Designing a minibinder against a Methylococcaceae periplasmic binding protein

The target is a periplasmic binding family protein from Methylococcaceae.

Target sequence: MKRLLVLGLTAALMPFSIAWADLYIIANKDLPATQLDKEDIAAIYLLKKKHWENGDDIMPINLPPQADARTRFTAEIFDSTPDKLGSYWDKMLFKGETPPVTQNSEQAVILFVERIKGAIGYVETKPQSPQIKVLQQFSSK

Starting binder: SKKEKIRKLSQDILDIAKDLAIMNAPQGEAALQQAIKTIRDQLHWVRSRVKSESDKALLDELVKENVEELTATIRAQQ

The two are predicted to dock like this:
């Protein structure tokens, strides 16, 4: 019994050097949506879907381009990098569209999602707040 | 009403942004100006969805009042 527990703990530590963290797509607990697929999330962050089912505006929240979660999100949702989406956003800005607001930390994303019912964000740290629900989770595996 | 929803959303965002700035305890003028810029960028998102010039003016006034309040608070803590 002790040796199986030690081997289990050792195995849990091995992914640390290479494995990506889980990525959580999070929203306020009172949001009408319960789960989103990649296509839904992409449409939201490209500003192609602007309203929740109840008519509330979607407030998509980004992290800075250099943040690990932003890199992971962009690869997961768009099979791309933040840099390569630049021409899309240049076009959107020319059309008068405002990109998703960037927050400087996952703590800030969590606070906005906790308090703004229309907000959606992403984090690599599993949220512990009862005011947040997870709409999608992408495993490191 | 739409005006009431815009005011509430704007104030909710401003309240969160002030809480974050206070929690981060910015030190010095550069850090304070970066916190203010972050707040202005967040409220620009709301402003871009507002069509009425009078509603934009209301939003600009809310931003000004809250930025002045935050600035005074942060400077008193330094």
């Amino acid at each position: 019994m002790k040796r199986l527990l030690v081997l289990g703990l050792t195995a849990a530590l091995m992914p640390f050097s290479i494995a990506w963290a889980d990525l959580y797509i999070i929203a306020n607990k009172d949001l009408p949506a319960t789960q989103l697929d990649k296509e839904d999330i992409a449409a939201i962050y490209l500003l192609k879907k602007k309203h929740w089912e109840n008519g509330d505006d979607i407030m998509p929240i980004n992290l800075p381009p250099q943040a690990d979660a932003r890199t992971r999100f962009t690869a997961e949702i768009f099979d791309s990098t933040p840099d390569k989406l630049g021409s899309y956003w240049d076009k959107m800005l020319f059309k008068g569209e405002t990109p998703p607001v960037t927050q400087n930390s996952e703590q800030a994303v969590i606070l906005f999602v906790e308090r703004i019912k229309g907000a959606i964000g992403y984090v690599e740290t599993k949220p512990q707040s009862p005011q947040i629900k997870v709409l999608q989770q992408f495993s490191s595996k | 009403s739409k005006k009431e929803k815009i005011r509430k959303l704007s104030q909710d965002i401003l309240d969160i942004a002030k809480d974050l700035a206070i929690m981060n305890a910015p030190q010095g003028e550069a850090a304070l100006q970066q916190a203010i810029k972050t707040i202005r960028d967040q409220l620009h998102w709301v402003r871009s969805r507002v069509k009425s010039e009078s509603d934009k003016a209301l939003l600009d006034e809310l931003v000004k009042e809250n930025v002045e309040e935050l600035t005074a608070t942060i400077r008193a803590q330094q």

Every structure and every effect on binding described here comes from computation, not from an experiment.

We begin with H to F at position 44, in the binder's second helix, where histidine only grazes the target's T98. What this swap does, basically, is leave predicted binding as it was. Phenylalanine grazes T98 too, so the position probably contributes little. The starting design remains the parent sequence, the one to beat.

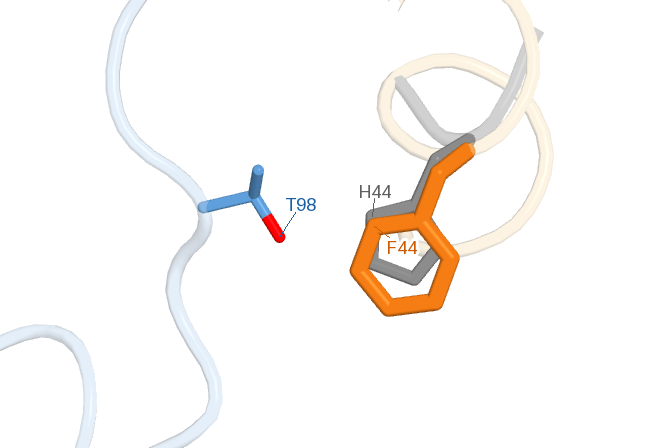
H to F at position 44 beside target T98, with the old side chain in gray, the new in orange and the target in blue. Dashes in these pictures mark polar contacts in a single prediction; the discussion ignores those that don't recur across predictions.

The next mutant pairs L to M at position 9 with W to E at position 45. L9, in the first helix, rests on target I116, and W45 lies against target I58, M59 and V101. For this binder, the pair is predicted to hinder binding badly. M9 shifts to target M59, and E45 keeps only V101. A charged glutamate is probably a poor substitute for a broad ring on greasy residues, though either swap could contribute.

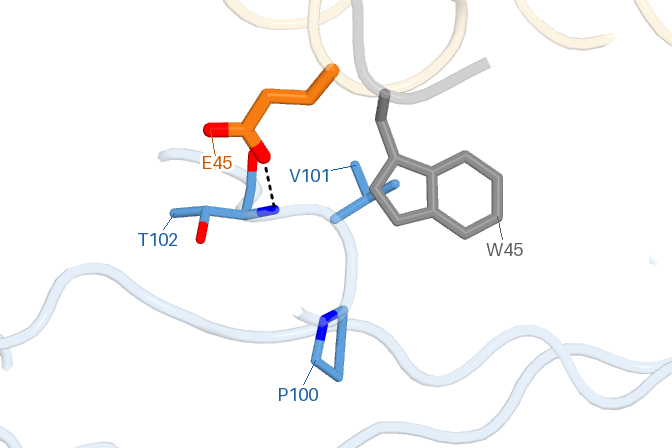
W to E at position 45 near target P100, V101 and T102, with the old binder overlaid on the new pose.

D to K at position 19 reverses the charge of a residue that forms a salt bridge with target R115. Binding-wise, the modelled variant is about unchanged. K19 just brushes target L111, while the binder's D12 and D15 pair up with R115, plausibly covering the loss.

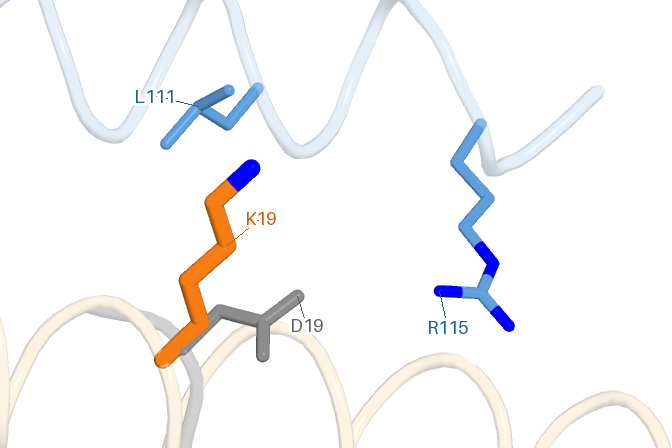
D to K at position 19, with target L111 and R115.

Now come L to K at position 9 and R to Y at position 49. L9 sits on target I116, and R49 is in glancing contact with target D57. In silico, affinity declines sharply relative to the parent sequence. K9 forms a salt bridge with D57, and Y49 skims target L47 and K50. The new bridge may be poor payment for the lost hydrophobic contact, but the tyrosine could share the blame.

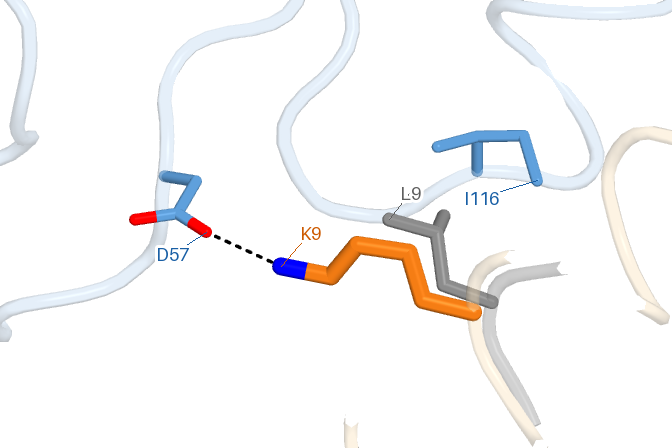
L to K at position 9, with target D57 and I116.

Another mutant combines L to A at position 20 with W to F at position 45. L20 lies on the target helix at A108 and L111, and W45 covers target I58, M59 and V101. What these swaps do is greatly reduce predicted binding. A20 has no lasting contact, and F45 settles on target L47, P60, T98 and P99 instead. Shrinking both side chains probably leaves two hydrophobic patches poorly covered.

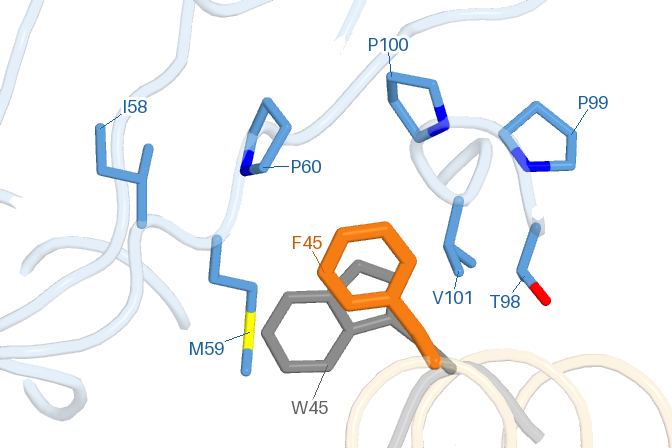
W to F at position 45, with target I58 to P60 and T98 to V101.

N to D at position 66 changes a third-helix residue that makes no stable contact with the target. For this binder, the swap helps predicted binding, and the mutant becomes the parent sequence. D66 also stays clear of the target, but binder I16, T38 and D41 gain packing against target L111, Q103 and V101, respectively. The effect seems indirect, and the contacts don't reveal how it arises.

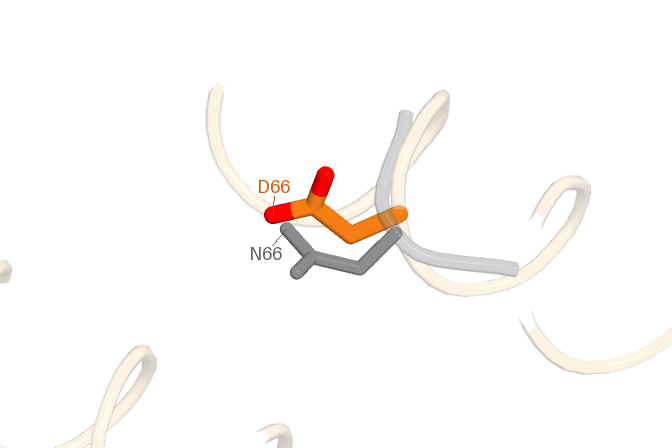
N to D at position 66, with no target residue near enough to draw.

Next are D to A at position 12, which leans on target I116, and L to M at position 20, which meets target A108 and L111. Binding-wise, this variant is predicted to be severely impaired. A12 hardly reaches I116, M20 keeps leucine's partners, and binder L9 and D41 lose contact with target M59 and V101. Lost packing at 12 or a floppier side chain at 20 could be responsible.

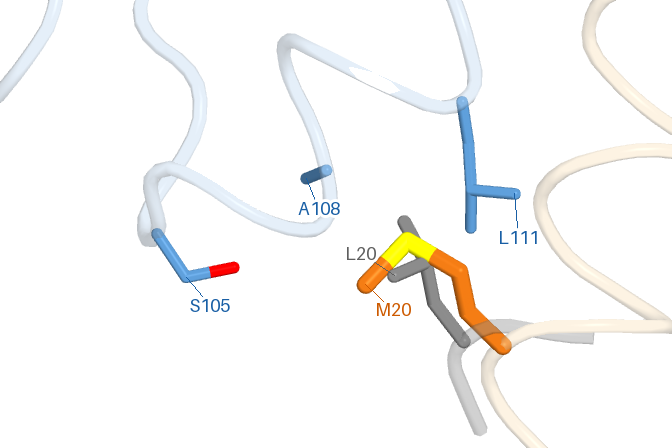
L to M at position 20, with target S105, A108 and L111.

I to V at position 13 comes with R to H at position 49. I13 presses on target F112, while R49 skims target L47, K50, D57 and I58. Computed affinity declines relative to the parent sequence. H49 settles against D57, and V13 only brushes F112, M59 and I116. Valine is a carbon shorter and may underfill this spot, although the histidine's part is unknown.

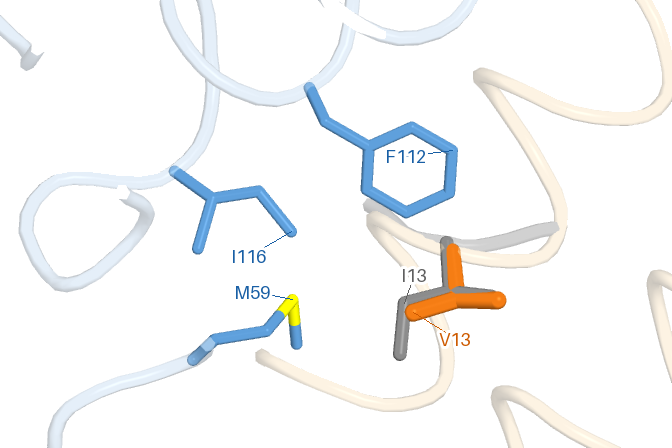
I to V at position 13, with target M59, F112 and I116.

R to E at position 49 alters that same lightly touching arginine by itself. What it does, basically, is leave predicted binding where it was. E49 forms a salt bridge with target K50 but sits near the negative target E97. Binder W45 gains a hydrogen bond to the target backbone while losing target I58, and binder T38 loses its bond to target N104. These may cancel, and the parent sequence stays.

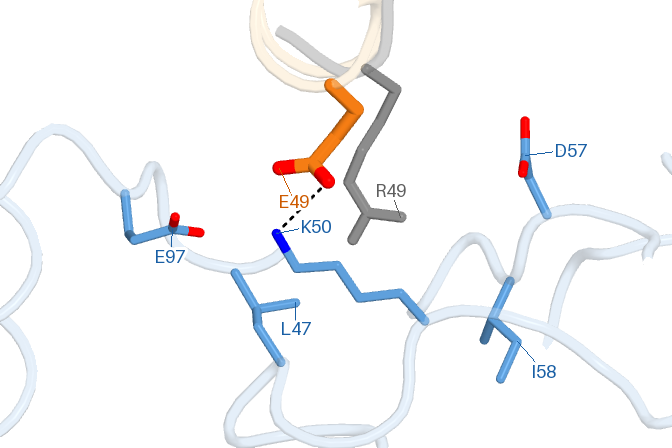
R to E at position 49, with target residues including K50, D57 and E97.

Q to E at position 34 changes a second-helix residue just within reach of target N104. For this binder, the swap is binding-neutral in the model and is not kept. E34 hydrogen-bonds to N104, but such a bond may gain little over bonding to water.

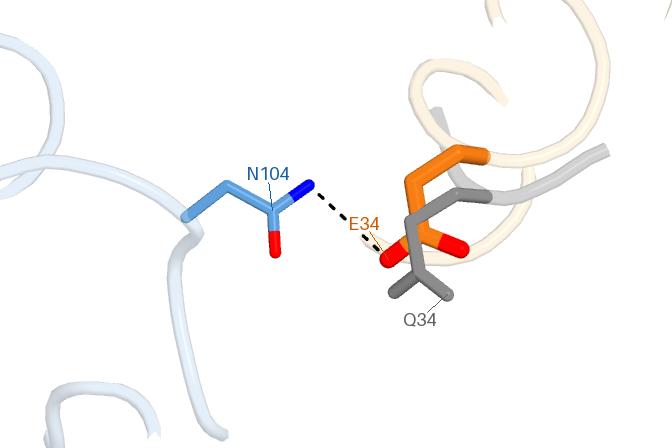
Q to E at position 34, with target N104.

Then we have W to L at position 45 and V to Y at position 46. W45 spans target I58, M59, P60, T98 and V101, and V46 grazes M59. Binding-wise, the variant is heavily impaired in the prediction. The model cannot place the binder reliably, so there are no new contacts to trust. Losing the broad ring and crowding its neighborhood are both plausible causes.

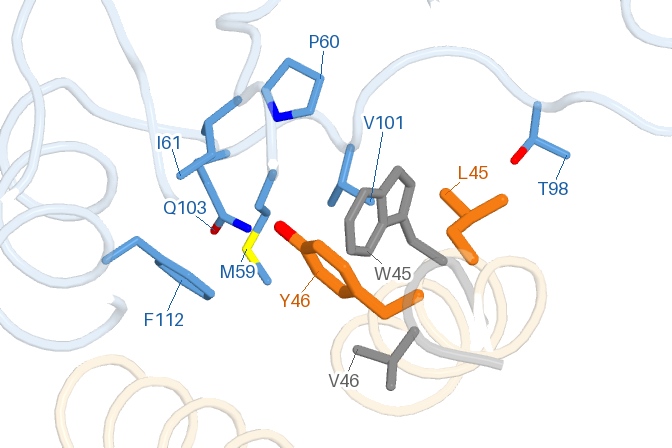
W to L at position 45 and V to Y at position 46, with target residues including M59, T98 and V101.

I to A at position 13 trims the side chain resting on target F112. In silico, affinity falls far below that of the parent sequence. A13 scarcely touches F112, and binder L9, T38 and D41 all lose packing. With no second swap involved, this suggests that isoleucine's bulk helps seat both helices.

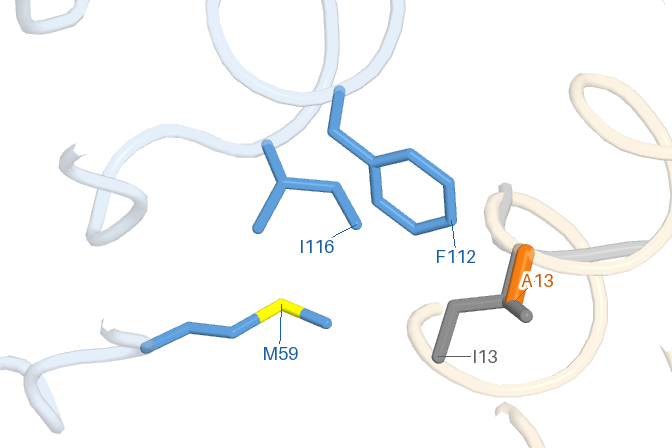
I to A at position 13, with target M59, F112 and I116.

L to F at position 20 puts a ring where leucine meets target A108 and L111. What that does is cut predicted binding sharply. F20 keeps both partners and adds target Q107, but in the second helix T38 loses target Q103 and N104, and W45 loses target I58. The ring may nudge the binder out of position, so touching more does not mean fitting better.

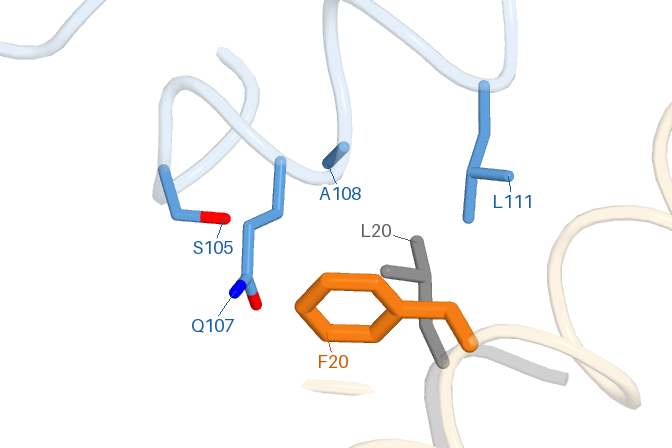
L to F at position 20, with target S105, Q107, A108 and L111.

D to L at position 12 and I to Y at position 13 replace the residues lying on target I116 and F112, respectively. For this binder, the pair is expected to hinder binding greatly. L12 stays on I116 and Y13 spreads over target M59, F112 and I116, yet binder L9, T38 and D41 lose packing. Tyrosine may be too large here, though the leucine's effect can't be separated.

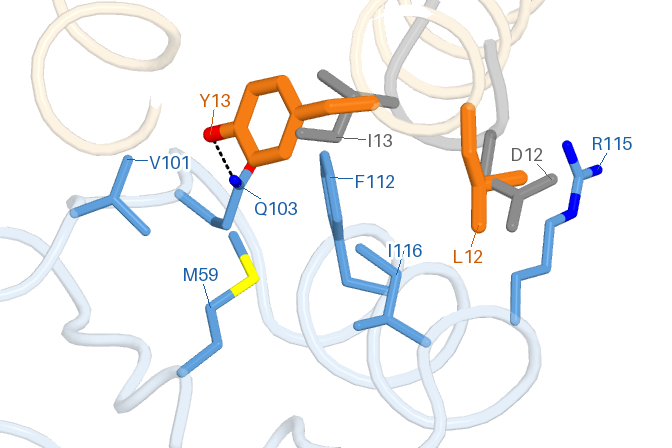
D to L at position 12 and I to Y at position 13, with target residues including M59, F112 and I116.

Q to T at position 42 arrives with A to R at position 72. Q42 lies against target V101 and F112 and hydrogen-bonds to target Q103, while A72, in the third helix, has no steady partner. Binding-wise, the modelled variant is improved, and it becomes the parent sequence. T42 keeps F112 and the Q103 bond, trading V101 for M59, and R72 stays off the target. Binder T38 moves onto F112, binder D41 leaves V101, and W45 hydrogen-bonds to the backbone of target T98 and P99. The shorter threonine may let the helix sit more snugly, but an indirect effect of R72 is possible.

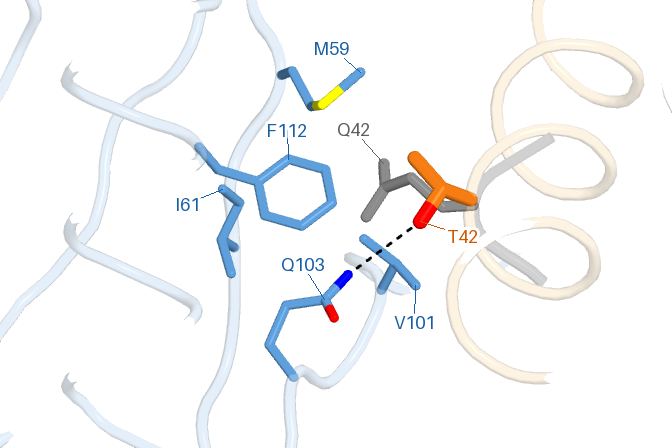
Q to T at position 42, with target residues including M59, Q103 and F112.

Next, D to S at position 12 joins I to L at position 16. D12 now only brushes target R115 and I116, while I16 nestles among target L111, F112, R115 and I116. Computed affinity declines relative to the parent sequence. S12 makes the same light contacts as before, but L16 loses I116, and binder L9, T38 and T42 each give up an interaction. Leucine's different branching may fit less well, though the lost charge at 12 could also matter.

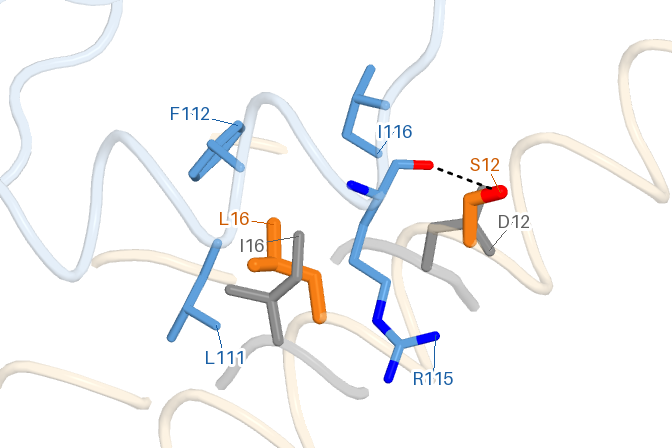
D to S at position 12 and I to L at position 16, with target L111, F112, R115 and I116.

The best design overall carries N to D at position 66, Q to T at position 42 and A to R at position 72. Its modelled interface is confident, and it is predicted to bind far better than the starting design.

Final binder: SKKEKIRKLSQDILDIAKDLAIMNAPQGEAALQQAIKTIRDTLHWVRSRVKSESDKALLDELVKEDVEELTRTIRAQQ

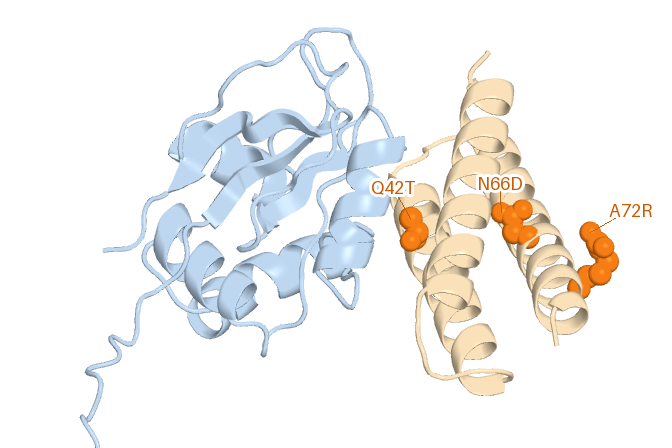
The final complex, with the target in pale blue, the binder in pale orange and the changed side chains as orange spheres.

For this target, the predictions favor well-fitted aliphatic side chains on the binder's first helix. L9, I13, I16 and L20 face target M59 and the helical surface from A108 to I116. The clearest evidence comes from single swaps, which argue against alanine at 13 and phenylalanine at 20.

On the second helix, they favor tryptophan at 45, covering target M59, P60 and the T98 to V101 loop while bonding to its backbone. They also favor a compact threonine at 42 that touches target F112 and bonds to Q103. Positions 9, 12, 16, 42 and 45 only ever changed alongside another, so those preferences are less certain.

Binder positions 19, 34, 44 and 49 each tolerate a swap, and new polar contacts at 34 and 49 bring no clear predicted gain. Acidic residues near target R115 seem able to cover for one another, and D66 is worth keeping despite lying off the interface. Above all, the predictions advise against shrinking, enlarging or adding charge to the binder's central hydrophobic residues.